Engineer: How does an antibody grip a surface where exposed aromatic rings lie among charged side chains? That is the problem posed by this cold-shock DNA-binding domain protein from Anaerococcus.

The target sequence is: MKMEGKVKFFDNKKGFGFIESESGDYFFHYSEIISDKVYKTIENGARVEFDVKDFGRGDTAFNVKKRS

The starting antibody Fv is: VH: EVQLVESGGGLVKPGGSLRLSCAASGFTISSSMMHWVRQTPEKRLEWVATISSDGDETYFPDSVKGRFTISRDNAKNSLYLQMNSLRAEDTAVYYCARDWGGYDGISNAIMHVWGQGTTVTVSS VL: DIVMTQTPLSLSVTPGQPASISCKSSQRLAEDSEGTDLNWYLQKPGQSPQLLIYYVQYPRSGVPDRFSGSGSGTDFTLKISRVEAEDVGVYYCMQGEQYPLTFGGGTKVEIK

The two are predicted to dock like this:
């Protein structure tokens, strides 16, 4: 299920962050960031699209991709 | 609609055993680390156990290590706590909780969803 | 083990007045980069605990703006700018930086 949101923060040392969306906040691990770079990171406030499980009732985001 | 429901609590004598169950609905537990947390009669919260999403790693405080076992059945969307050699100080309301973070076994215990609790009383 | 100490043990607050709850850890919690895994839970009367503030300062979705969290190192604070009747309950801090995971002793908030 595709969702849109905004990165609330990303902790570069711990490798995870949270996305704010209309349906609530979602946790994401750095490995879910879609990027061509070796070191995967994403800035606070970035607009993103992402996938969720459990028909959006889960609380974890997957395939996090930055949108401009 | 996201819900955790504990069961299996009761009255047991010291040295006895109980098995607690936690049924999840509205989400699948297979992607989440899960916890057991207990609340004593004095209203203190004590972490009791953590299990990784695949069940391969478990964690316990010294107070219950060797006596309690945590397990999960992802196909049944359920979490379990086996409690052996129970003591009076194990008397508490036991909650299961879903970890929001903690991917790959790292402790980031942000307990986003809690169950309603089941009461365990250990008394002679 | 990291001991989490909350003060005060209880507060009796006139509606509309502020409240402040202190949570102190027995050792410094991790301060690298963006923050610390220090969380606040509220247990309203007859209910299970619920997540209120995560990662020191971020409110869970739906938490009113009157709640704010702050702190670093060993000293953390939860503030309620204007206490309302629905804020009654026991507030717990918790550190998730290392095992064993540990909670503060709780702060009971009441309306007088």
């Amino acid at each position: 299920m595709k969702m849109e949101g905004k990165v609330k923060f990303f902790d570069n040392k711990k490798g995870f962050g949270f996305i704010e969306s209309e349906s609530g906040d979602y946790f994401f691990h750095y490995s879910e960031i879609i990027s061509d770079k070796v070191y995967k990171t994403i800035e606070n406030g970035a607009r993103v699209e992402f996938d969720v499980k459990d028909f959006g009732r889960g609380d974890t985001a997957f395939n996090v991709k930055k949108r401009s | 609609e996201v819900q955790l429901v504990e069961s299996g609590g009761g009255l047991v004598k010291p040295g006895g055993s109980l098995r607690l169950s936690c049924a999840a609905s509205g989400f699948t537990i297979s992607s989440s680390m899960m916890h057991w947390v207990r609340q004593t009669p004095e209203k203190r919260l004590e972490w009791v156990a953590t299990i990784s999403s695949d069940g391969d790693e478990t964690y316990f405080p010294d107070s219950v290590k060797g006596r309690f076992t945590i397990s999960r059945d992802n196909a049944k969307n359920s979490l379990y706590l086996q409690m052996n050699s129970l003591r009076a100080e194990d008397t508490a309301v036991y909650y299961c909780a879903r970890d929001w973070g903690g991917y790959d076994g790292i402790s980031n215990a942000i307990m986003h969803v809690w169950g309603q609790g089941t009461t365990v009383t250990v008394s002679s | 083990d990291i001991v989490m100490t909350q003060t005060p043990l209880s507060l009796s607050v006139t509606p509309g007045q502020p409240a402040s709850i202190s949570c102190k850890s027995s050792q410094r919690l991790a301060e690298d980069s963006e923050g610390t895994d220090l969380n606040w839970y509220l247990q309203k009367p007859g209910q299970s605990p619920q997540l209120l503030i995560y990662y020191v300062q971020y409110p869970r979705s739906g938490v009113p703006d009157r709640f704010s969290g702050s702190g670093s190192g060993t000293d953390f604070t939860l503030k309620i700018s204007r206490v309302e009747a629905e804020d009654v309950g026991v507030y717990y801090c918790m550190q998730g930086e290392q095992y064993p995971l540990t909670f503060g002793g709780g702060t009971k908030v009441e309306i007088k």

Analyst: It has to cover the rings while giving polar partners to any charges it shields from water. All structures and binding effects here come from computation, not measurement. Numbering runs sequentially along each chain rather than following an antibody scheme.

The target's strands display Phe9, Phe16, Phe18 and Phe27 alongside Asp11 and Asp25, and its loops add Lys14 and Asp59. Each design is built on, and compared with, the best so far, called the template.

Engineer: How does predicted affinity change with heavy-chain G102A plus light-chain Y54P?

Analyst: It falls sharply, and the complex cannot be modelled reliably. In the template, light-chain framework Tyr54 rests against target Phe18 and hydrogen-bonds to target Asp25, while heavy-chain Gly102 in CDR-H3 has no persistent contact. Proline removes the phenol and may distort the backbone, making it the likelier cause, though the substitutions are not separated.

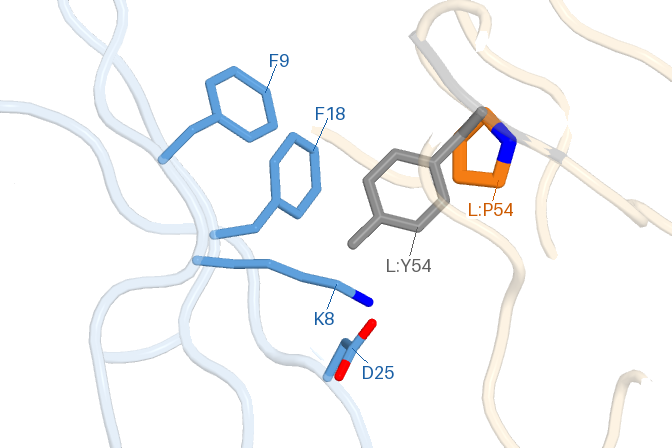
Light-chain Y54P is overlaid on the template's pose, with the old side chain gray, the new one orange, and target Lys8, Phe9, Phe18 and Asp25 blue. Here and below, any dashes link polar atoms that lie close in one sampled model; only those that persist from model to model count as bonds in the text.

Engineer: Is binding impaired by heavy-chain G102L?

Analyst: No, it's predicted to be preserved. Leucine only grazes target Phe27 and Thr60, and new CDR-L1 contacts with target Asn12 and Lys14 bring no clear benefit. There seems to be room for a side chain here, but little for it to hold. The template stays.

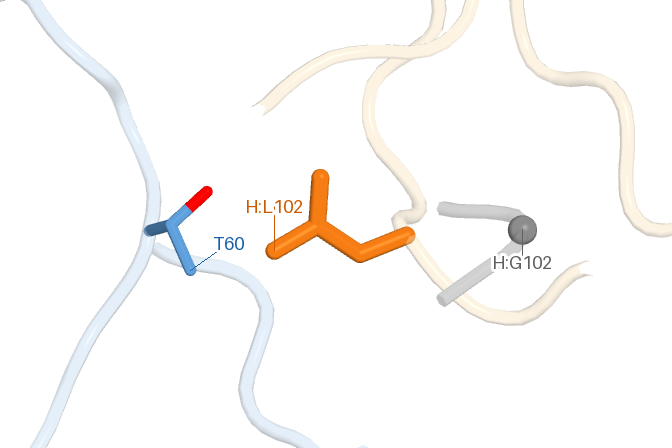
Heavy-chain G102L is shown with target Thr60.

Engineer: What does light-chain G35Y do to affinity?

Analyst: It raises predicted affinity greatly. Glycine at this CDR-L1 position only brushes target Asp11 and Lys14. Tyrosine lies against target Phe9 and Asp11, hydrogen-bonds to Asn44 and makes a backbone hydrogen bond with Lys14. Filling this space with a ring that has a polar tip apparently outweighs the lost packing of heavy-chain Trp100 against target Phe27. This design becomes the template.

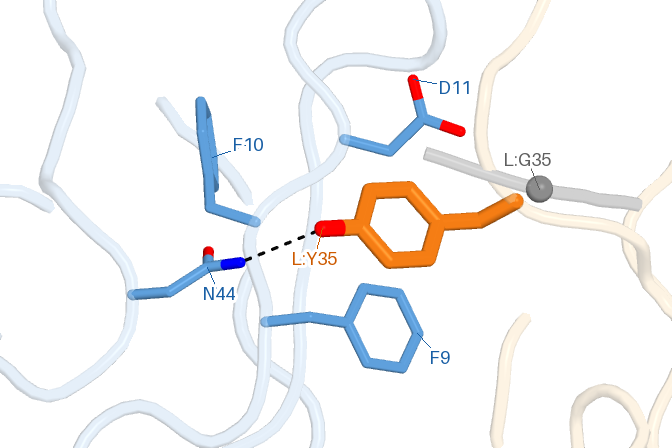
Light-chain G35Y is shown with target Phe9, Phe10, Asp11 and Asn44.

Engineer: Is heavy-chain W100N beneficial, detrimental or neutral?

Analyst: Strongly detrimental, by prediction. This CDR-H3 tryptophan spans target Phe18, Asp25 and Asp59 and hydrogen-bonds to the Asp59 backbone. Asparagine keeps only the packing against Asp59, probably because it is too small and polar to cover the aromatic surface. Tryptophan stays.

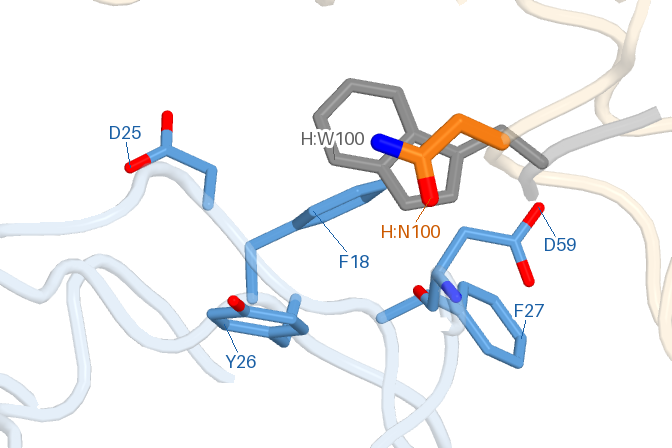
Heavy-chain W100N is shown with target Phe18, Asp25, Tyr26, Phe27 and Asp59.

Engineer: Could heavy-chain G101N weaken the interaction?

Analyst: Unlikely; it is expected to strengthen it. Glycine scarcely reaches target Phe27, whereas asparagine settles against the ring. Nearby in CDR-H3, heavy-chain Tyr103 gains a hydrogen bond to Glu32 in the target's helix, so the benefit may be partly indirect. G101N joins the template.

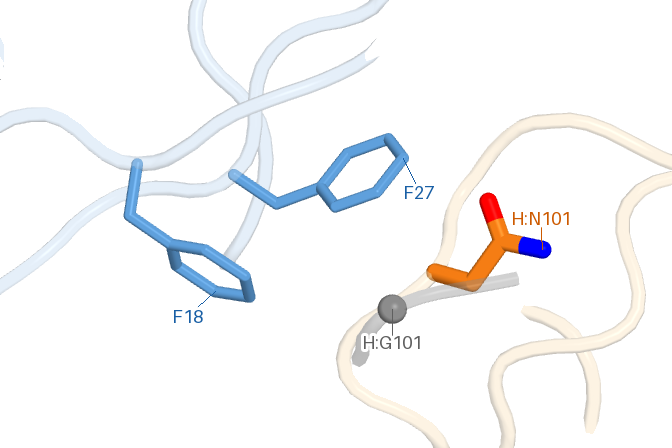
Heavy-chain G101N is shown with target Phe18 and Phe27.

Engineer: Describe the change in predicted affinity from heavy-chain R98S.

Analyst: It drops steeply. Arginine, at the base of CDR-H3, forms a salt bridge with target Asp59 and hydrogen-bonds to the backbone of target Arg57. Short, uncharged serine makes no lasting contact. Backbone hydrogen bonds also shift elsewhere, with one gained to target Thr60 and those to Asp54 and Lys13 lost, but the missing charge pair is the simplest explanation. Arginine stays.

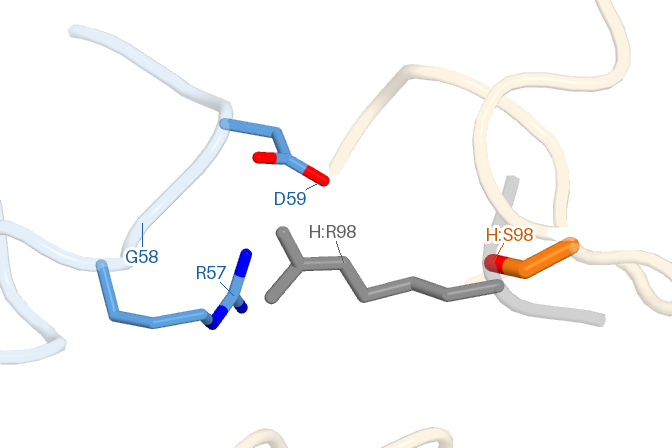
Heavy-chain R98S is shown with target Arg57, Gly58 and Asp59.

Engineer: Is binding impaired by heavy-chain G105D together with light-chain Y55V?

Analyst: Not at all; predicted binding is enhanced. Heavy-chain Asp105 in CDR-H3 touches and hydrogen-bonds to target His29, where glycine had no stable partner. In CDR-L2, light-chain Val55 keeps tyrosine's contact with target Phe9 but gives up Phe16 and the hydrogen bond to Lys14. A carboxylate suits histidine, yet neither substitution can be credited alone. Both enter the template.

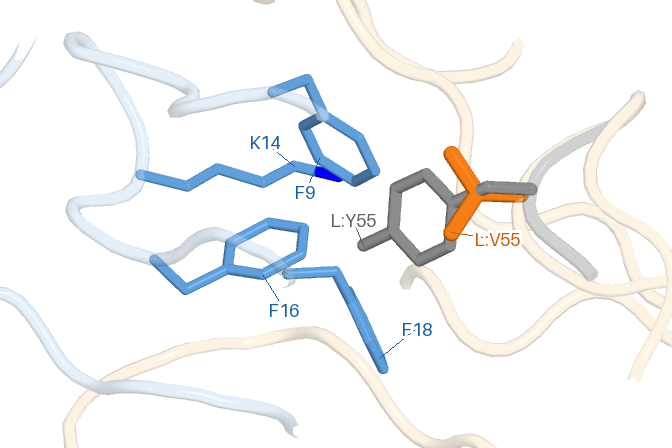
Light-chain Y55V is shown with target Phe9, Lys14, Phe16 and Phe18.

Engineer: What does light-chain Y54K do to affinity?

Analyst: It lowers modelled affinity severely. Lysine still lies against target Phe18 and replaces tyrosine's hydrogen bond to Asp25 with a salt bridge, but it brings positive charge close to target Lys8. Heavy-chain Asp105 also loses target His29. Repulsion and the loss of the ring plausibly cost more than the salt bridge returns, so tyrosine is kept.

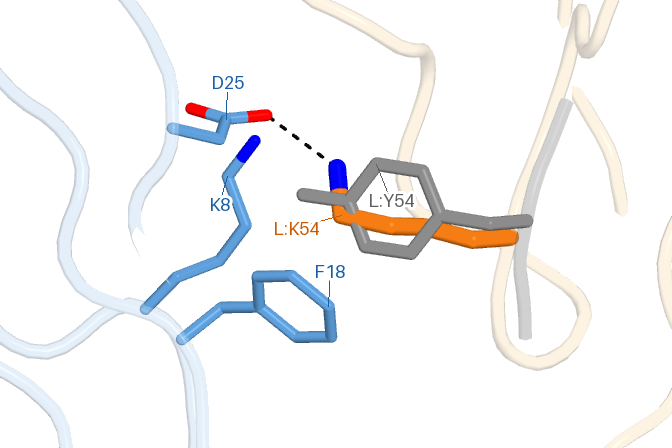
Light-chain Y54K is shown with target Lys8, Phe18 and Asp25.

Engineer: Choose one label for light-chain Y58A: beneficial, detrimental or neutral.

Analyst: Neutral, in the prediction. This CDR-L2 tyrosine leans on target Lys8 and Phe9, while alanine retains just a faint contact with Lys8. The lost packing apparently contributes little, so a visible contact need not be an important one. The template is unchanged.

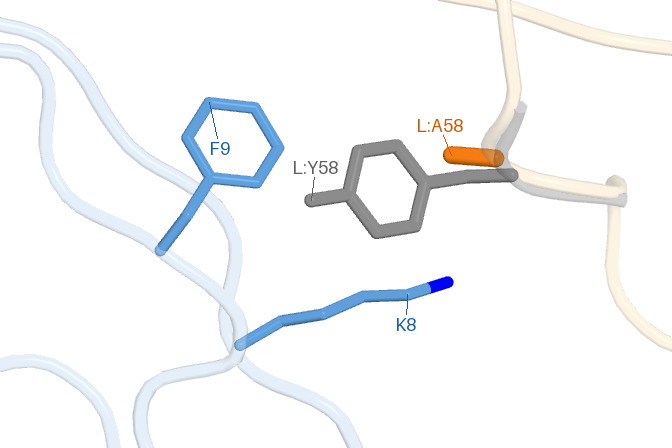
Light-chain Y58A is shown with target Lys8 and Phe9.

Engineer: Could heavy-chain W100F with light-chain Y35N weaken the interaction?

Analyst: Yes, it is predicted to. Heavy-chain Phe100 keeps target Phe18, Asp25 and Asp59 but loses Phe27 and, lacking the indole NH, the hydrogen bond to the Asp59 backbone. Light-chain Asn35 preserves tyrosine's contacts except the hydrogen bond to target Asn44. Other CDR-H3 contacts with target His29 and Phe16 also go. Either substitution could be responsible, and neither is kept.

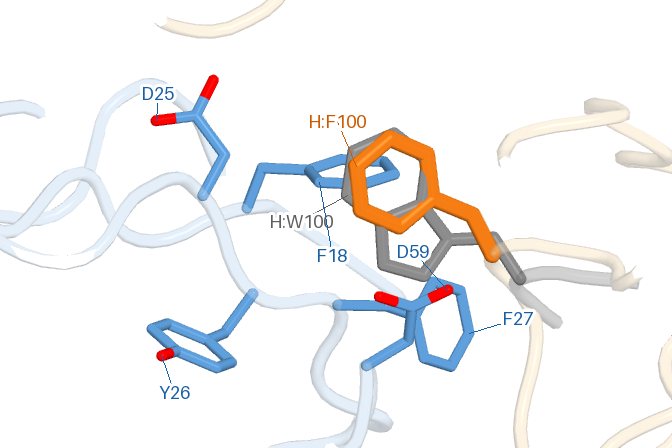
Heavy-chain W100F is shown with target Phe18, Asp25, Tyr26, Phe27 and Asp59.

Engineer: How does predicted affinity respond to heavy-chain R98H?

Analyst: It falls. The salt bridge to target Asp59 gives way to a glancing contact with Gly58, while heavy-chain Asp105 and Ile106 lose target His29 and Phe16, respectively. Histidine is shorter than arginine and mostly uncharged, so this result, like serine's, suggests a need for both reach and positive charge. The template stands.

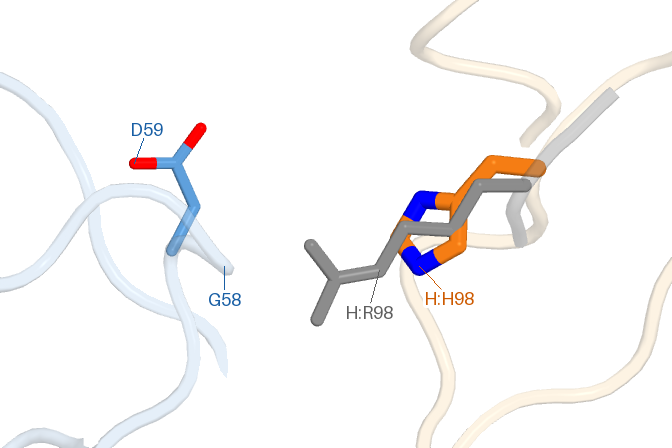
Heavy-chain R98H is shown with target Gly58 and Asp59.

Engineer: Is binding impaired by light-chain Y35W plus light-chain S61G?

Analyst: Yes, computed binding is impaired. Tryptophan retains tyrosine's packing and backbone hydrogen bonds but not the bond to target Asn44. Light-chain residue 61, in CDR-L2, merely trades a marginal contact with target Gly24 for one with Asp25. The missing tyrosine hydroxyl may matter, though added flexibility from glycine cannot be excluded. Neither is carried forward.

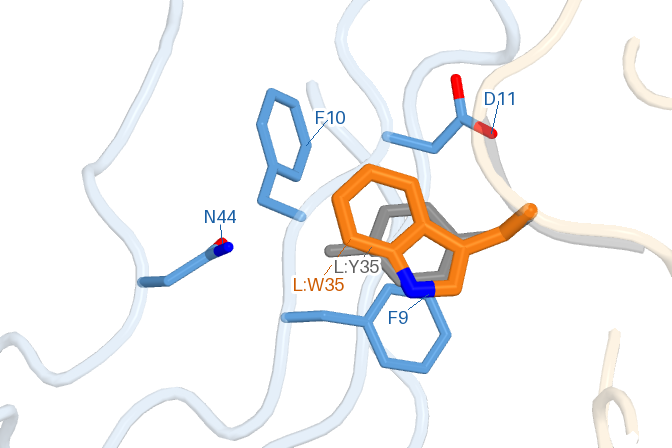
Light-chain Y35W is shown with target Phe9, Phe10, Asp11 and Asn44.

Engineer: What do heavy-chain W100R and light-chain E97D together do to affinity?

Analyst: They lower predicted affinity greatly. Arginine keeps target Phe18 and hydrogen-bonds to the Asp25 backbone, but lacks tryptophan's hold on Phe27 and Asp59. In CDR-L3, aspartate loses glutamate's salt bridge to target Lys14, presumably because it is shorter. Light-chain Glu34 also ends up near the like charge of target Asp11. With disruption on both chains, the cost cannot be apportioned, and the template stays.

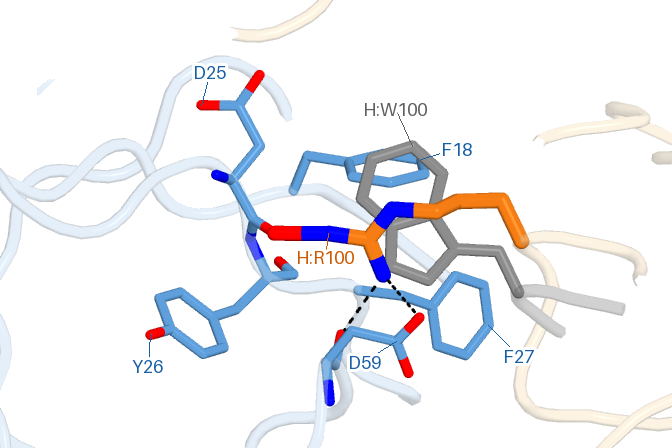
Heavy-chain W100R is shown with target Phe18, Asp25, Tyr26, Phe27 and Asp59.

Engineer: Would you call heavy-chain W100M beneficial, detrimental or neutral?

Analyst: Detrimental to predicted binding. Methionine reaches target Phe18 and Asp59 and adds a backbone hydrogen bond with Thr60, but loses Asp25, Phe27 and the bond to the Asp59 backbone. Hydrophobicity alone seems a poor replacement for a broad, flat ring that also donates a hydrogen bond. Tryptophan remains.

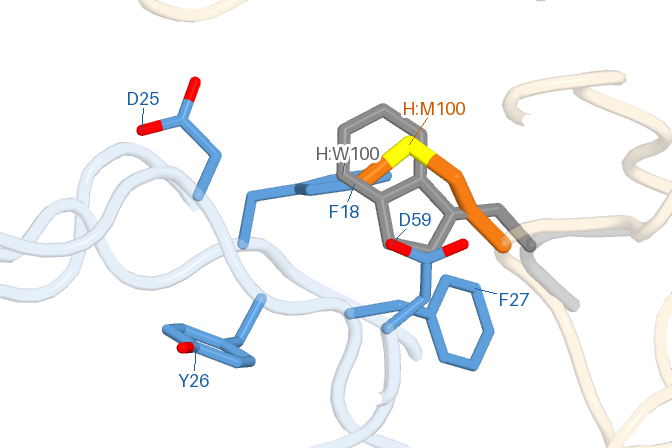
Heavy-chain W100M is shown with target Phe18, Asp25, Tyr26, Phe27 and Asp59.

Engineer: Could light-chain D32W weaken the interaction?

Analyst: Unlikely; it is expected to stay similar. Aspartate skims target Lys13, and the much larger tryptophan only skims Lys13 and Lys14. Neighbouring hydrogen bonds to target Asp11 and Lys14 are exchanged for others. The extra bulk appears to find little to cover at this CDR-L1 position, and it is not adopted.

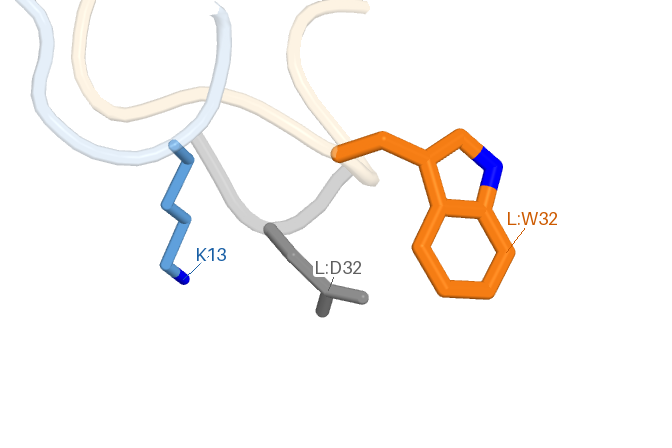
Light-chain D32W is shown with target Lys13.

Engineer: Describe the change in predicted affinity from heavy-chain R98H combined with light-chain Y35W.

Analyst: It falls a long way. Histidine forfeits the salt bridge to target Asp59. Tryptophan spreads beyond target Phe9 and Asp11 onto Lys14, Phe16, Phe18 and Phe27, yet loses the hydrogen bonds to Asn44 and Lys14. Heavy-chain Gly26 and Asp105 also release target Arg57 and His29, respectively. Wider packing apparently cannot make up for these polar losses, and the template is retained.

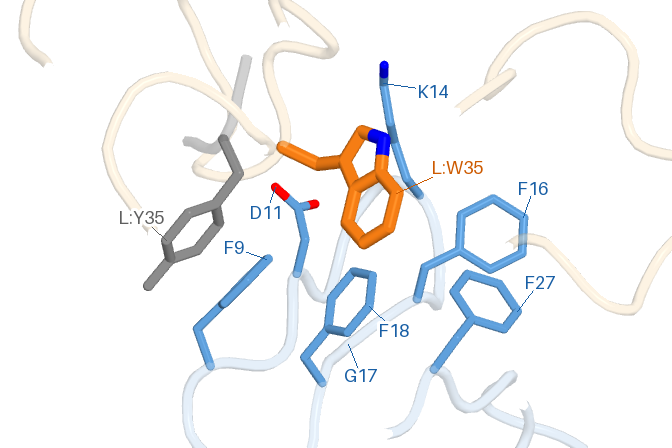
Light-chain Y35W is shown with target Phe9, Asp11, Lys14, Phe16, Phe18 and Phe27.

Engineer: Is binding impaired by heavy-chain I106V?

Analyst: No, modelled binding is preserved. Isoleucine in CDR-H3 contacts target Phe16 and His29, while valine, a carbon smaller, keeps Phe16. Light-chain Tyr54 also loses its packing against target Asp25. The smaller branched side chain seems sufficient but offers no advantage, so isoleucine stays.

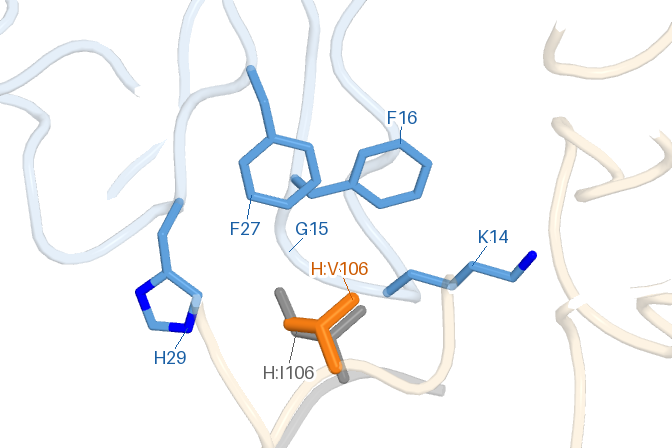
Heavy-chain I106V is shown with target Lys14, Gly15, Phe16, Phe27 and His29.

Engineer: Which design comes out best overall?

Analyst: The one carrying heavy-chain G101N and G105D with light-chain G35Y and Y55V. Its predicted binding is far better than the starting design's, and its interface is modelled with confidence.

Its sequence is: VH: EVQLVESGGGLVKPGGSLRLSCAASGFTISSSMMHWVRQTPEKRLEWVATISSDGDETYFPDSVKGRFTISRDNAKNSLYLQMNSLRAEDTAVYYCARDWNGYDDISNAIMHVWGQGTTVTVSS VL: DIVMTQTPLSLSVTPGQPASISCKSSQRLAEDSEYTDLNWYLQKPGQSPQLLIYVVQYPRSGVPDRFSGSGSGTDFTLKISRVEAEDVGVYYCMQGEQYPLTFGGGTKVEIK

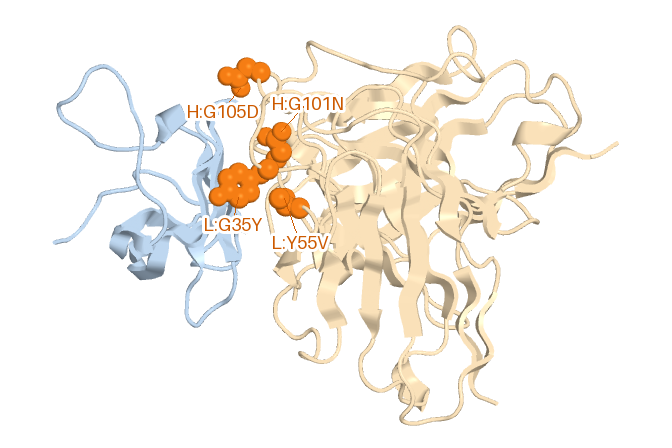
The final complex shows the target in pale blue and the binder in pale orange, with side chains that differ from the start as orange spheres.

Engineer: What does this target want from a binder?

Analyst: The predictions favor side chains that cover its phenylalanines while hydrogen-bonding nearby. Heavy-chain Trp100 links target Phe18 and Phe27 to the Asp59 backbone, light-chain Tyr35 links target Phe9 to Asn44, and light-chain Tyr54 links target Phe18 to Asp25. They also favor a long, positive side chain, heavy-chain Arg98, opposite target Asp59, and heavy-chain Asn101 over glycine beside target Phe27.

Heavy-chain Asp105 and light-chain Val55 are supported only as a pair, and the case for light-chain Glu97 opposite target Lys14 also rests on a double substitution. Heavy-chain positions 102 and 106 and light-chain positions 32 and 58 tolerate their single substitutions without predicted gain.

The predictions argue against replacing heavy-chain Trp100, removing the charge of heavy-chain Arg98, or putting lysine, and probably proline, at light-chain position 54. Added bulk looks most useful where it packs closely and leaves the surrounding polar partners satisfied.